Scientist: The target is a YhcH/YjgK/YiaL family protein, with this sequence: MIYAKNKDAPAYRGIHPNLDLALDHITPEFLAGVGPERTELKGGDVYATRFTYETVPAEDTFFEAHKKYLDIHIMVDGSEGVEIAPPEALEEFDRTEANDFYAYRGRGHYKLTLSPGDFLTVFPGDAHRIKMQLDGPETVSKVVFKVRIIDD

The starting design is a 79-residue minibinder: GLSLREAMIKLLKYLLEEPGMESRANSFGVLFKGNLYDADRMIELLKKSSDEEVEEIYEAMKRQEAIELMRILEEFKNQ

Computed backbone of the complex, before any changes:
């Protein structure tokens, strides 16, 4: 995983061309313009979407992972709790392969707070449990980049 | 207007079919009575649920999903 400040995003270039494109758009101007419909940077390979939601109690969350895409999660407003664990340390309880979606239960290995000014990149080896309230429910605004990393 | 069941099914079909909604469709997931329902499975659940269960599913979806979806749902109910 990459958990870093938005201003330092250029330091993480060189992993994948599609990731480089997304990292280059972690800017205040671009993020402010991302709406609830997807914004395509490179068709279905690199795109971003705005999500607004209330954070929830941990019992209403689960771990998820993706195999074909990585995510970049960026809070524009508000904060949420996030847990990370490798999928092999968790118990898979559901999947929708057509949606590149795998769901898990178990114990997080890492805990972090995702807040404005930081970004979180999760790879296929980073199952992530998101939307968790910190001190109670909070309305948050998040931009998520989807970045295709596999050729099929 | 549409019933709650009809509006919820219309919303989920909109997510699955509308260009630009793919990220929302792929991110849709509601925990209900110990099971995770993606958009397709939620449509099937709504079709077989009692009116009382549809209300319970709605409250679970409202609590767990993005506010933008609830706004679209309200627009569909008001048609």
């Amino acid at each position: 995983m990459i958990y870093a400040k938005n201003k330092d995003a250029p330091a993480y270039r060189g992993i994948h061309p599609n990731l480089d494109l997304a990292l280059d758009h972690i800017t205040p101007e671009f993020l402010a313009g991302v709406g609830p419909e997807r914004t395509e940077l490179k068709g279905g390979d690199v795109y971003a979407t705005r999500f607004t939601y209330e954070t929830v109690p941990a019992e209403d969350t689960f771990f998820e992972a993706h195999k074909k895409y990585l995510d970049i999660h960026i809070m524009v407003d508000g904060s949420e709790g996030v847990e990370i664990a490798p999928p092999e340390a968790l118990e898979e309880f559901d999947r929708t392969e057509a949606n590149d979606f795998y769901a898990y239960r178990g114990r997080g290995h890492y805990k972090l707070t995702l807040s404005p000014g930081d970004f979180l990149t999760v790879f296929p080896g980073d199952a992530h449990r998101i939307k968790m309230q910190l001190d109670g429910p909070e309305t948050v605004s998040k931009v998520v980049f989807k970045v295709r990393i596999i050729d099929d | 207007g549409l019933s709650l069941r009809e509006a919820m099914i219309k919303l989920l079909k909109y997510l699955l079919e509308e260009p630009g909604m793919e990220s929302r469709a792929n991110s849709f997931g509601v925990l209900f009575k110990g099971n995770l329902y993606d958009a397709d499975r939620m449509i099937e659940l709504l079709k077989k649920s009692s009116d009382e269960e549809v209300e319970e599913i709605y409250e679970a979806m409202k609590r767990q999903e993005a506010i933008e979806l609830m706004r679209i749902l309200e627009e569909f109910k008001n048609q």

Colleague: Every structure and effect on binding here is a computed prediction, not a laboratory measurement.

Scientist: The first candidate is L36M. The binder's L36, on its second strand, sits against target F62, F93, D94 and F101. Would I regret ordering it?

Colleague: Probably; predicted binding gets far worse, and the binder can't be placed reliably on the target. Methionine is hydrophobic too, but longer and more flexible, so this aromatic patch may need a compact, branched side chain.

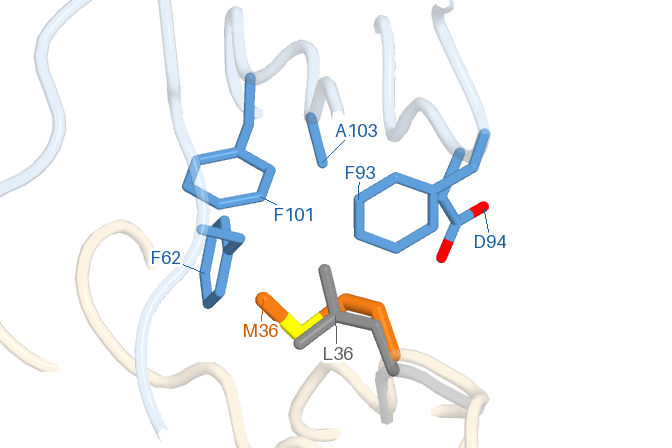
L36M near target F62, F93, D94 and F101, with the old side chain gray, the new one orange and target residues blue. These views use one predicted model apiece and draw its polar contacts as dashes; some don't hold up in repeat predictions, and the text doesn't count them.

Scientist: Next come S23T and I67T together. Binder S23 grazes target Y47 and T49, while binder I67 rests on target T52 and Y53 and shares a backbone hydrogen bond with T52. Is that better, worse or the same?

Colleague: Worse, as predicted, with no dependable binding pose. Threonine could keep a backbone bond at 67 but offers less hydrophobic surface, which may be the cost. Either replacement could be responsible.

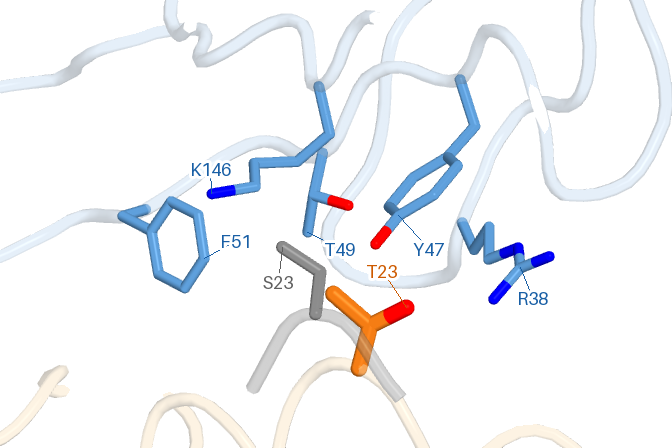
S23T near target R38, Y47, T49 and F51.

Scientist: Take G29R with A66S, both in binder loops. G29 has no lasting target contact, and A66 only brushes target T52 and Y53. Which way does affinity shift?

Colleague: Upward; predicted affinity rises greatly, and this becomes the best design so far. Binder R29 lies against target F62 and F101, while S66 stays as peripheral as the alanine. Arginine's long chain and flat, charged tip suit aromatic rings, so it is the likelier contributor, though the pair isn't separated.

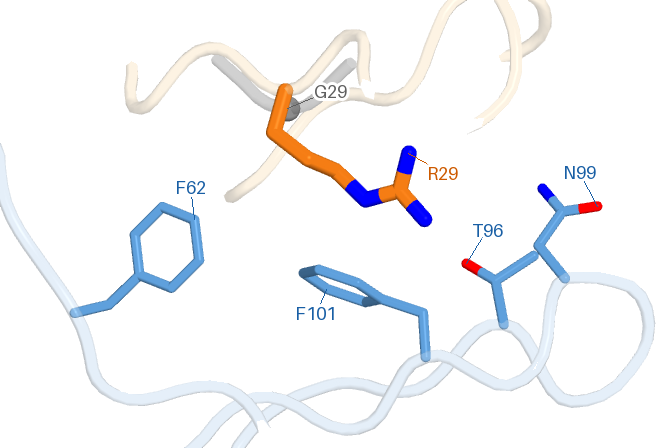
G29R near target F62, T96, N99 and F101.

Scientist: With those carried forward, does G34Y strengthen the hold? That binder loop glycine only just reaches target R105.

Colleague: No, modelled binding gets much weaker, and the binder's placement becomes uncertain. So light a contact doesn't explain it. Perhaps the loop between the binder's strands needs a backbone shape that glycine adopts more easily than tyrosine.

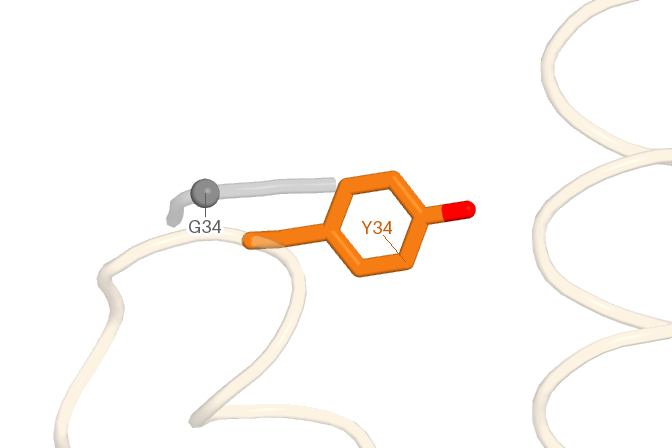
G34Y, with no target residue close enough to be drawn.

Scientist: Consider L31P with L36F. Binder L31, on the first strand, touches target D60 and F62, and binder L36 occupies the aromatic patch. Is this worse than the best design so far?

Colleague: Yes, it's predicted to be far worse. P31 hardly reaches target D60, and F36 keeps only target F62 and F93. Binder R29 gains a salt bridge to target D94 and a hydrogen bond to T96, but binder M21 and S23 lose target E37 and T49, respectively. Proline may distort the strand, and phenylalanine may be too bulky for the patch.

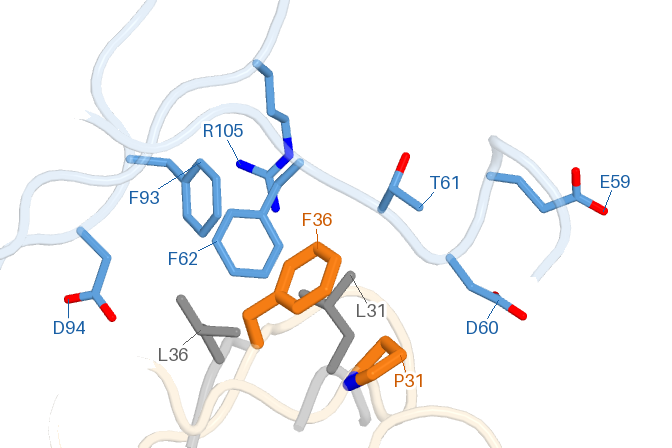
L31P and L36F near target D60, F62, F93 and D94.

Scientist: Another candidate pairs L31A, at that same leucine, with E68L. Binder E68 touches target P36 and T52, hydrogen bonding to the threonine's backbone and side chain. Is that an order I'd regret?

Colleague: Probably; computed binding is much worse, and no trustworthy complex emerges. Leucine's side chain can't make those hydrogen bonds, and alanine would cover less of target F62. Either loss could matter.

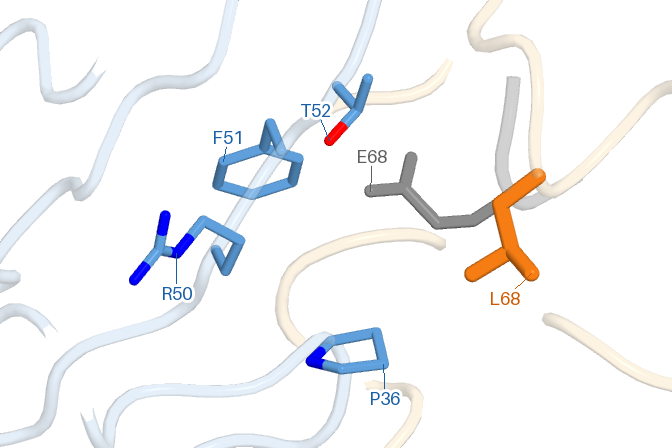
E68L near target P36, R50, F51 and T52.

Scientist: What about L31V with R41I? Binder L31 meets target D60 and F62, and binder R41 forms a salt bridge with target D94 and a hydrogen bond to the backbone of R95. Better, worse or the same?

Colleague: Far worse in the prediction. V31 keeps target F62 but not D60, I41 has no stable contact, and binder L36 loses target D94. Removing a charge pair while shortening the leucine plausibly loosens this region, though I can't divide the blame.

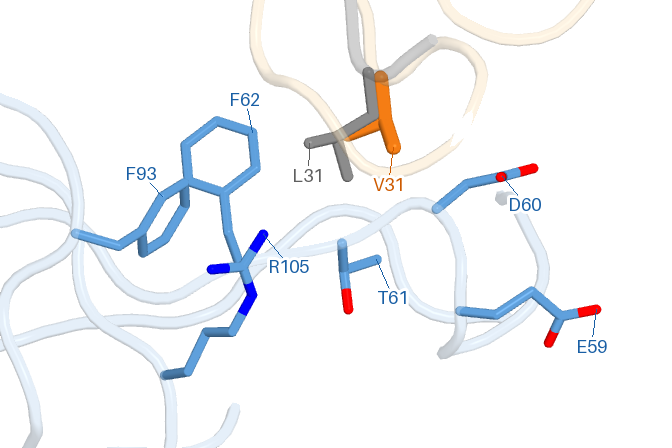
L31V near target D60, F62, F93 and R105.

Scientist: Predict the direction for L36I alone, where the leucine contacts target F62, F93, D94 and F101.

Colleague: Neither direction; expected affinity is about the same, so leucine stays. I36 keeps the aromatic contacts and gives up target D94. Set beside the methionine result, this suggests that a branched hydrophobic shape against the rings matters more than touching the aspartate.

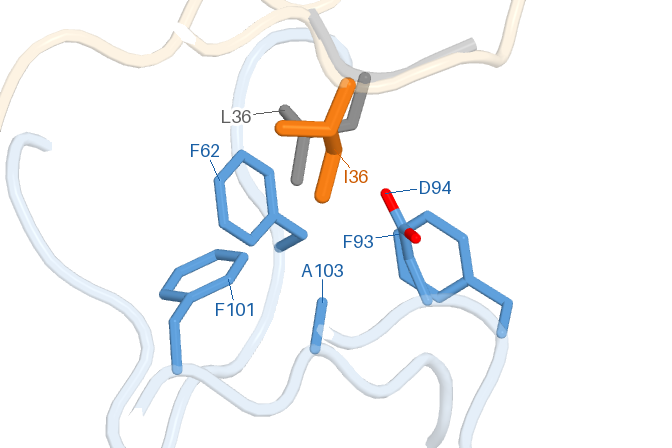
L36I near target F62, F93, D94 and F101.

Scientist: Does E68S tighten the grip? That's the binder glutamate lying against target P36 and hydrogen bonding to T52.

Colleague: No, predicted binding gets weaker. S68 only skims target T52. Binder R24 also loses its hydrogen bonds to the target backbone at P36 and R50, as does binder R41 at target R95. Serine is probably too short to stand in for glutamate, and the binder may sit differently as a result.

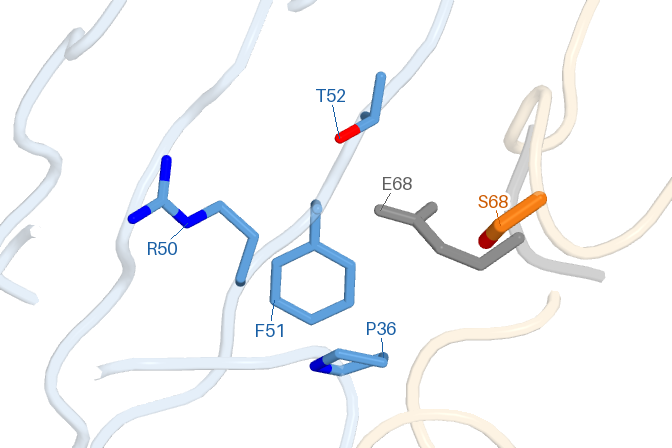
E68S near target P36, R50, F51 and T52.

Scientist: Now R24Q, in the binder's second helix. The arginine hydrogen bonds to the backbone of target P36 and R50 and leans on P36 and F51. Is this candidate worse?

Colleague: No, it's predicted to bind better, and becomes the best design so far. Q24 keeps those hydrogen bonds and the F51 contact. Binder G20 gains a backbone-to-backbone hydrogen bond with target R38, and binder S23 also bonds to R38, while binder M21 leaves target E37. A shorter, neutral side chain may let this stretch settle nearer the target's positively charged R38.

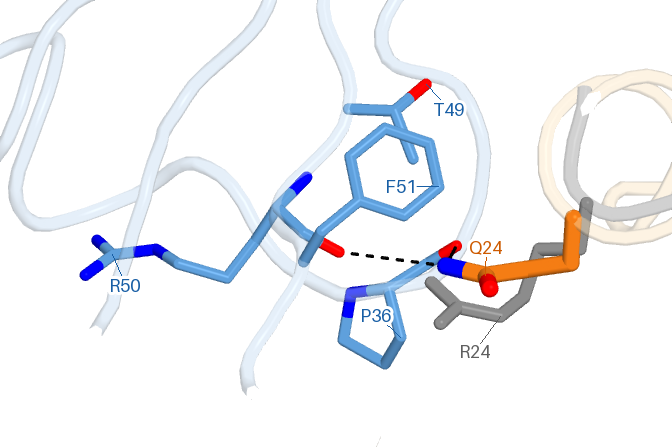
R24Q near target P36, T49, R50 and F51.

Scientist: Building on that, would I regret ordering N26W with L36H? Binder N26 lightly touches target R38 and N99, and L36 still sits in the target's aromatic patch.

Colleague: Probably; modelled binding gets far worse despite new contacts. W26 hydrogen bonds to target N99 and lies against N99, D100 and K146. H36 keeps target F62 and F101 and hydrogen bonds to D94, but loses F93, while binder L31 loses target D60. A polar ring in the patch may cost more than the new bonds repay, although tryptophan could share the blame.

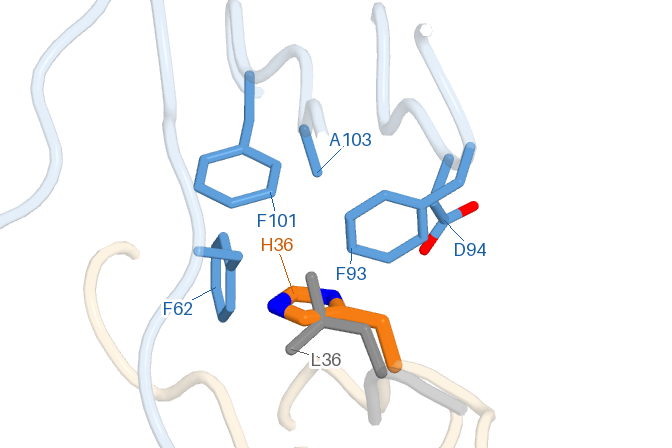
L36H near target F62, F93, D94 and F101.

Scientist: How does G1M with S23T compare with the best design so far? Binder G1 makes no regular target contact, while S23 now hydrogen bonds to target R38 and T49 and rests against T49.

Colleague: Its predicted binding is worse. M1 finds no partner either, and T23 still touches target T49 but loses the hydrogen bonds. Threonine's extra methyl may turn the hydroxyl away. That points toward position 23, though neither candidate carrying S23T isolates it.

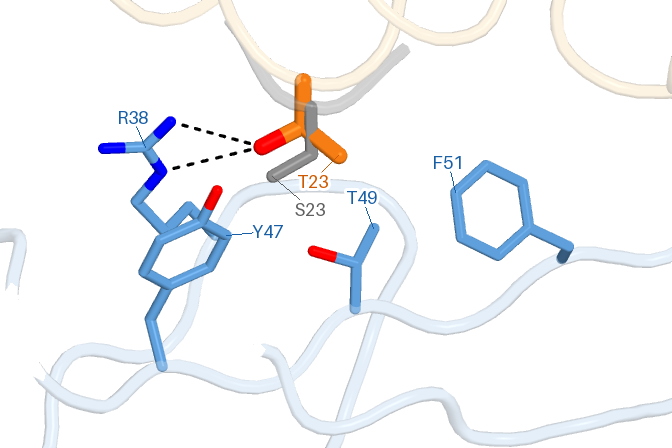
S23T near target R38, Y47, T49 and F51.

Scientist: Which way does L36K move affinity, replacing the leucine against target F62, F93, D94 and F101?

Colleague: Downward; computed affinity drops sharply, with no reliable docked arrangement. Lysine might look like a partner for target D94, but burying its charge among phenylalanines is probably too costly.

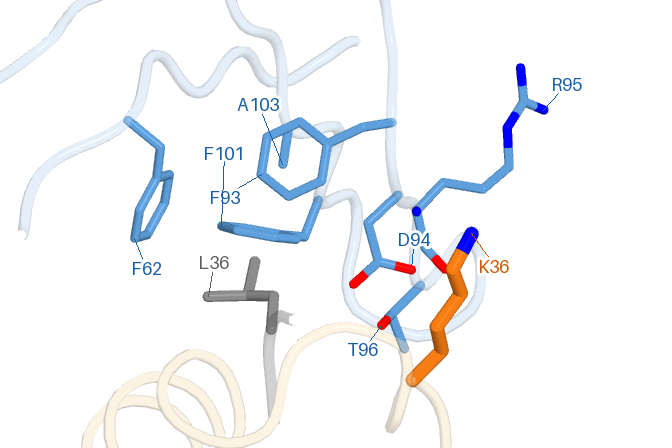
L36K laid onto the earlier design's pose, near target F62, F93, D94 and F101.

Scientist: Does I57L strengthen binding? That isoleucine, in the binder's fourth helix, has no consistent contact with the target.

Colleague: No, predicted binding stays roughly where it was, and isoleucine is kept. L57 doesn't engage the target either, so a similar side chain here presumably changes little.

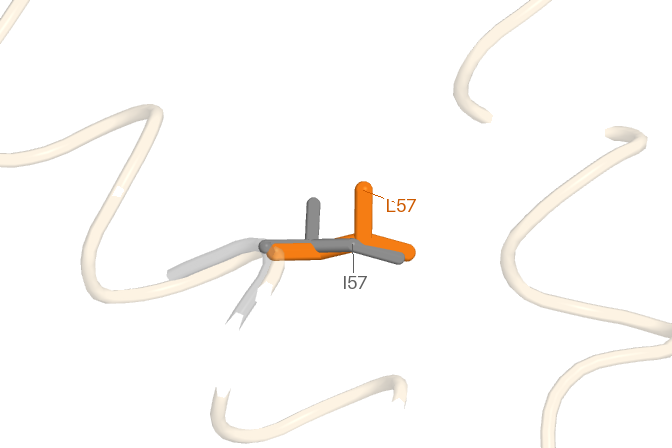
I57L, with no target residue near enough to be drawn.

Scientist: Take S23N with Q24V. Binder S23 hydrogen bonds to target R38 and T49, and binder Q24 bonds to the backbone of target P36 and R50 while touching F51. Is this one worse?

Colleague: Yes, far worse by prediction. N23 lies against target R38 and Y47 without hydrogen bonds, V24 scarcely reaches target P36, and binder G20 loses its bond to target R38. Valine's side chain can't hydrogen bond, and asparagine may not fit where serine does, so together they seem to dismantle this polar network.

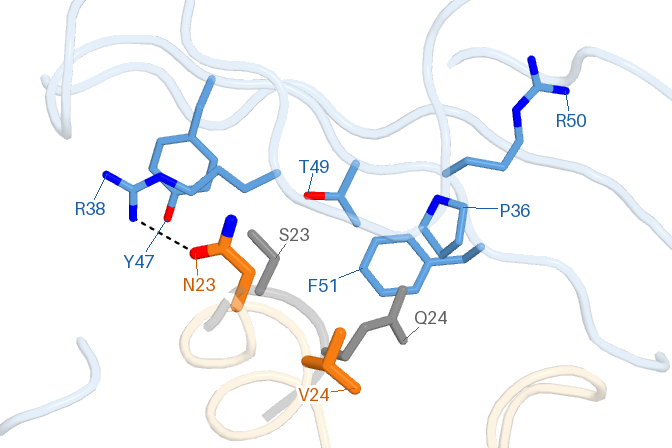
S23N and Q24V near target P36, R38, Y47, T49 and R50.

Scientist: Would I regret G34E with R41S? Binder G34 now makes a backbone hydrogen bond to target R105, and binder R41 holds target D94 and the backbone of R95.

Colleague: Probably; expected binding is much worse, and the pose is too uncertain to read contacts from. Serine can't form the salt bridge, and glutamate may strain the loop, as tyrosine may. Their separate effects are unknown.

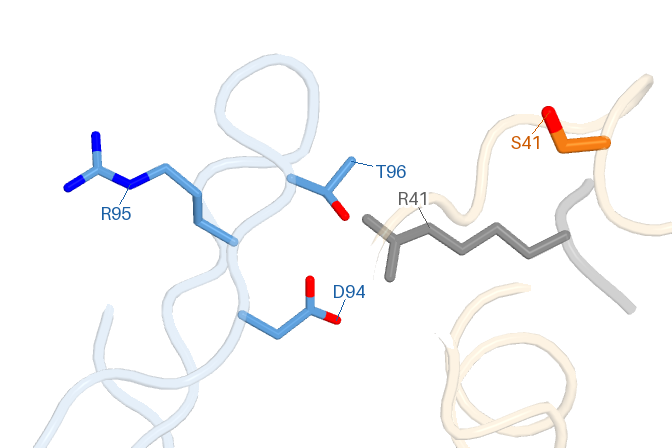
R41S laid onto the earlier design's pose, near target D94, R95 and T96.

Scientist: Consider Q24H with N26S. Binder Q24 bonds to the backbone of target P36 and R50 and meets F51, while binder N26 brushes target R38 and N99. Better, worse or the same?

Colleague: Better, the prediction says, so both are kept. H24 preserves those hydrogen bonds and rests on target P36 as well as F51, and S26 settles against target N99. Histidine may combine glutamine's hydrogen bonding with a ring that fits more snugly, though serine could contribute too.

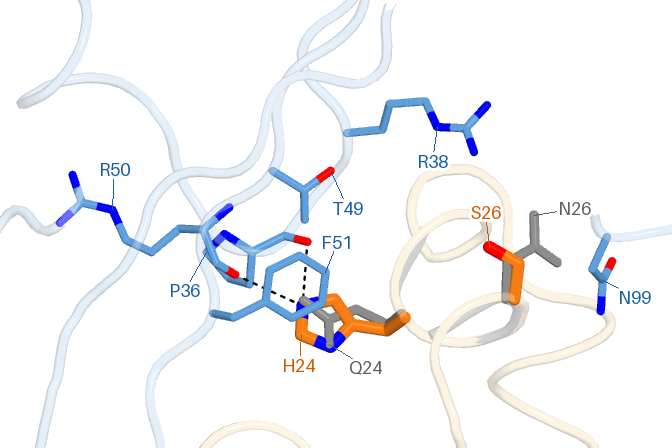
Q24H and N26S near target P36, R50, F51 and N99.

Scientist: Which design is best overall?

Colleague: That one, predicted to bind far better than the start. It carries R24H, N26S, G29R and A66S: GLSLREAMIKLLKYLLEEPGMESHASSFRVLFKGNLYDADRMIELLKKSSDEEVEEIYEAMKRQESIELMRILEEFKNQ

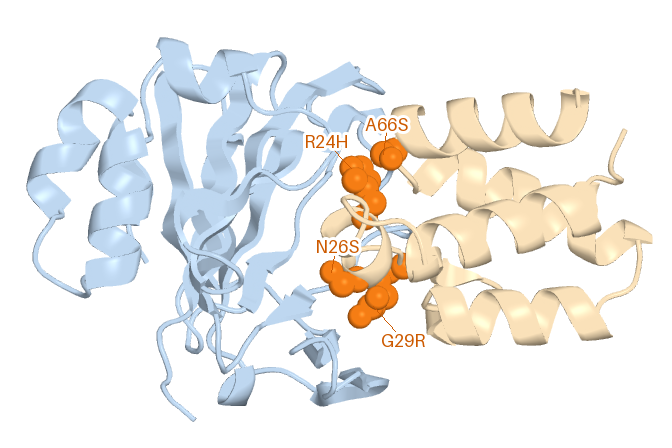
The whole final complex, target pale blue and binder pale orange, with side chains that differ from the start as orange spheres.

Scientist: So what does this target want from a binder?

Colleague: At the target's F62, F93 and F101 patch, the predictions favor leucine or isoleucine at binder position 36, supported by binder L31 and R29. Nearby, they favor binder R41 opposite target D94 and glycine at 34.

Along target P36, R38, T49 and R50, they favor well-placed hydrogen bonds, from serine at binder position 23 and histidine or glutamine at 24. Target T52 is served by the backbone of binder I67 and the long polar side chain of E68. The evidence for binder positions 23, 26, 29, 31, 41 and 67, and for histidine at 24, comes from paired replacements and is less certain.

The predictions argue against methionine or lysine at 36, tyrosine at 34 and serine at 68. More tentatively, avoid rings at 36, smaller residues at 31, and replacements that remove the polar contacts at 23, 24 or 41.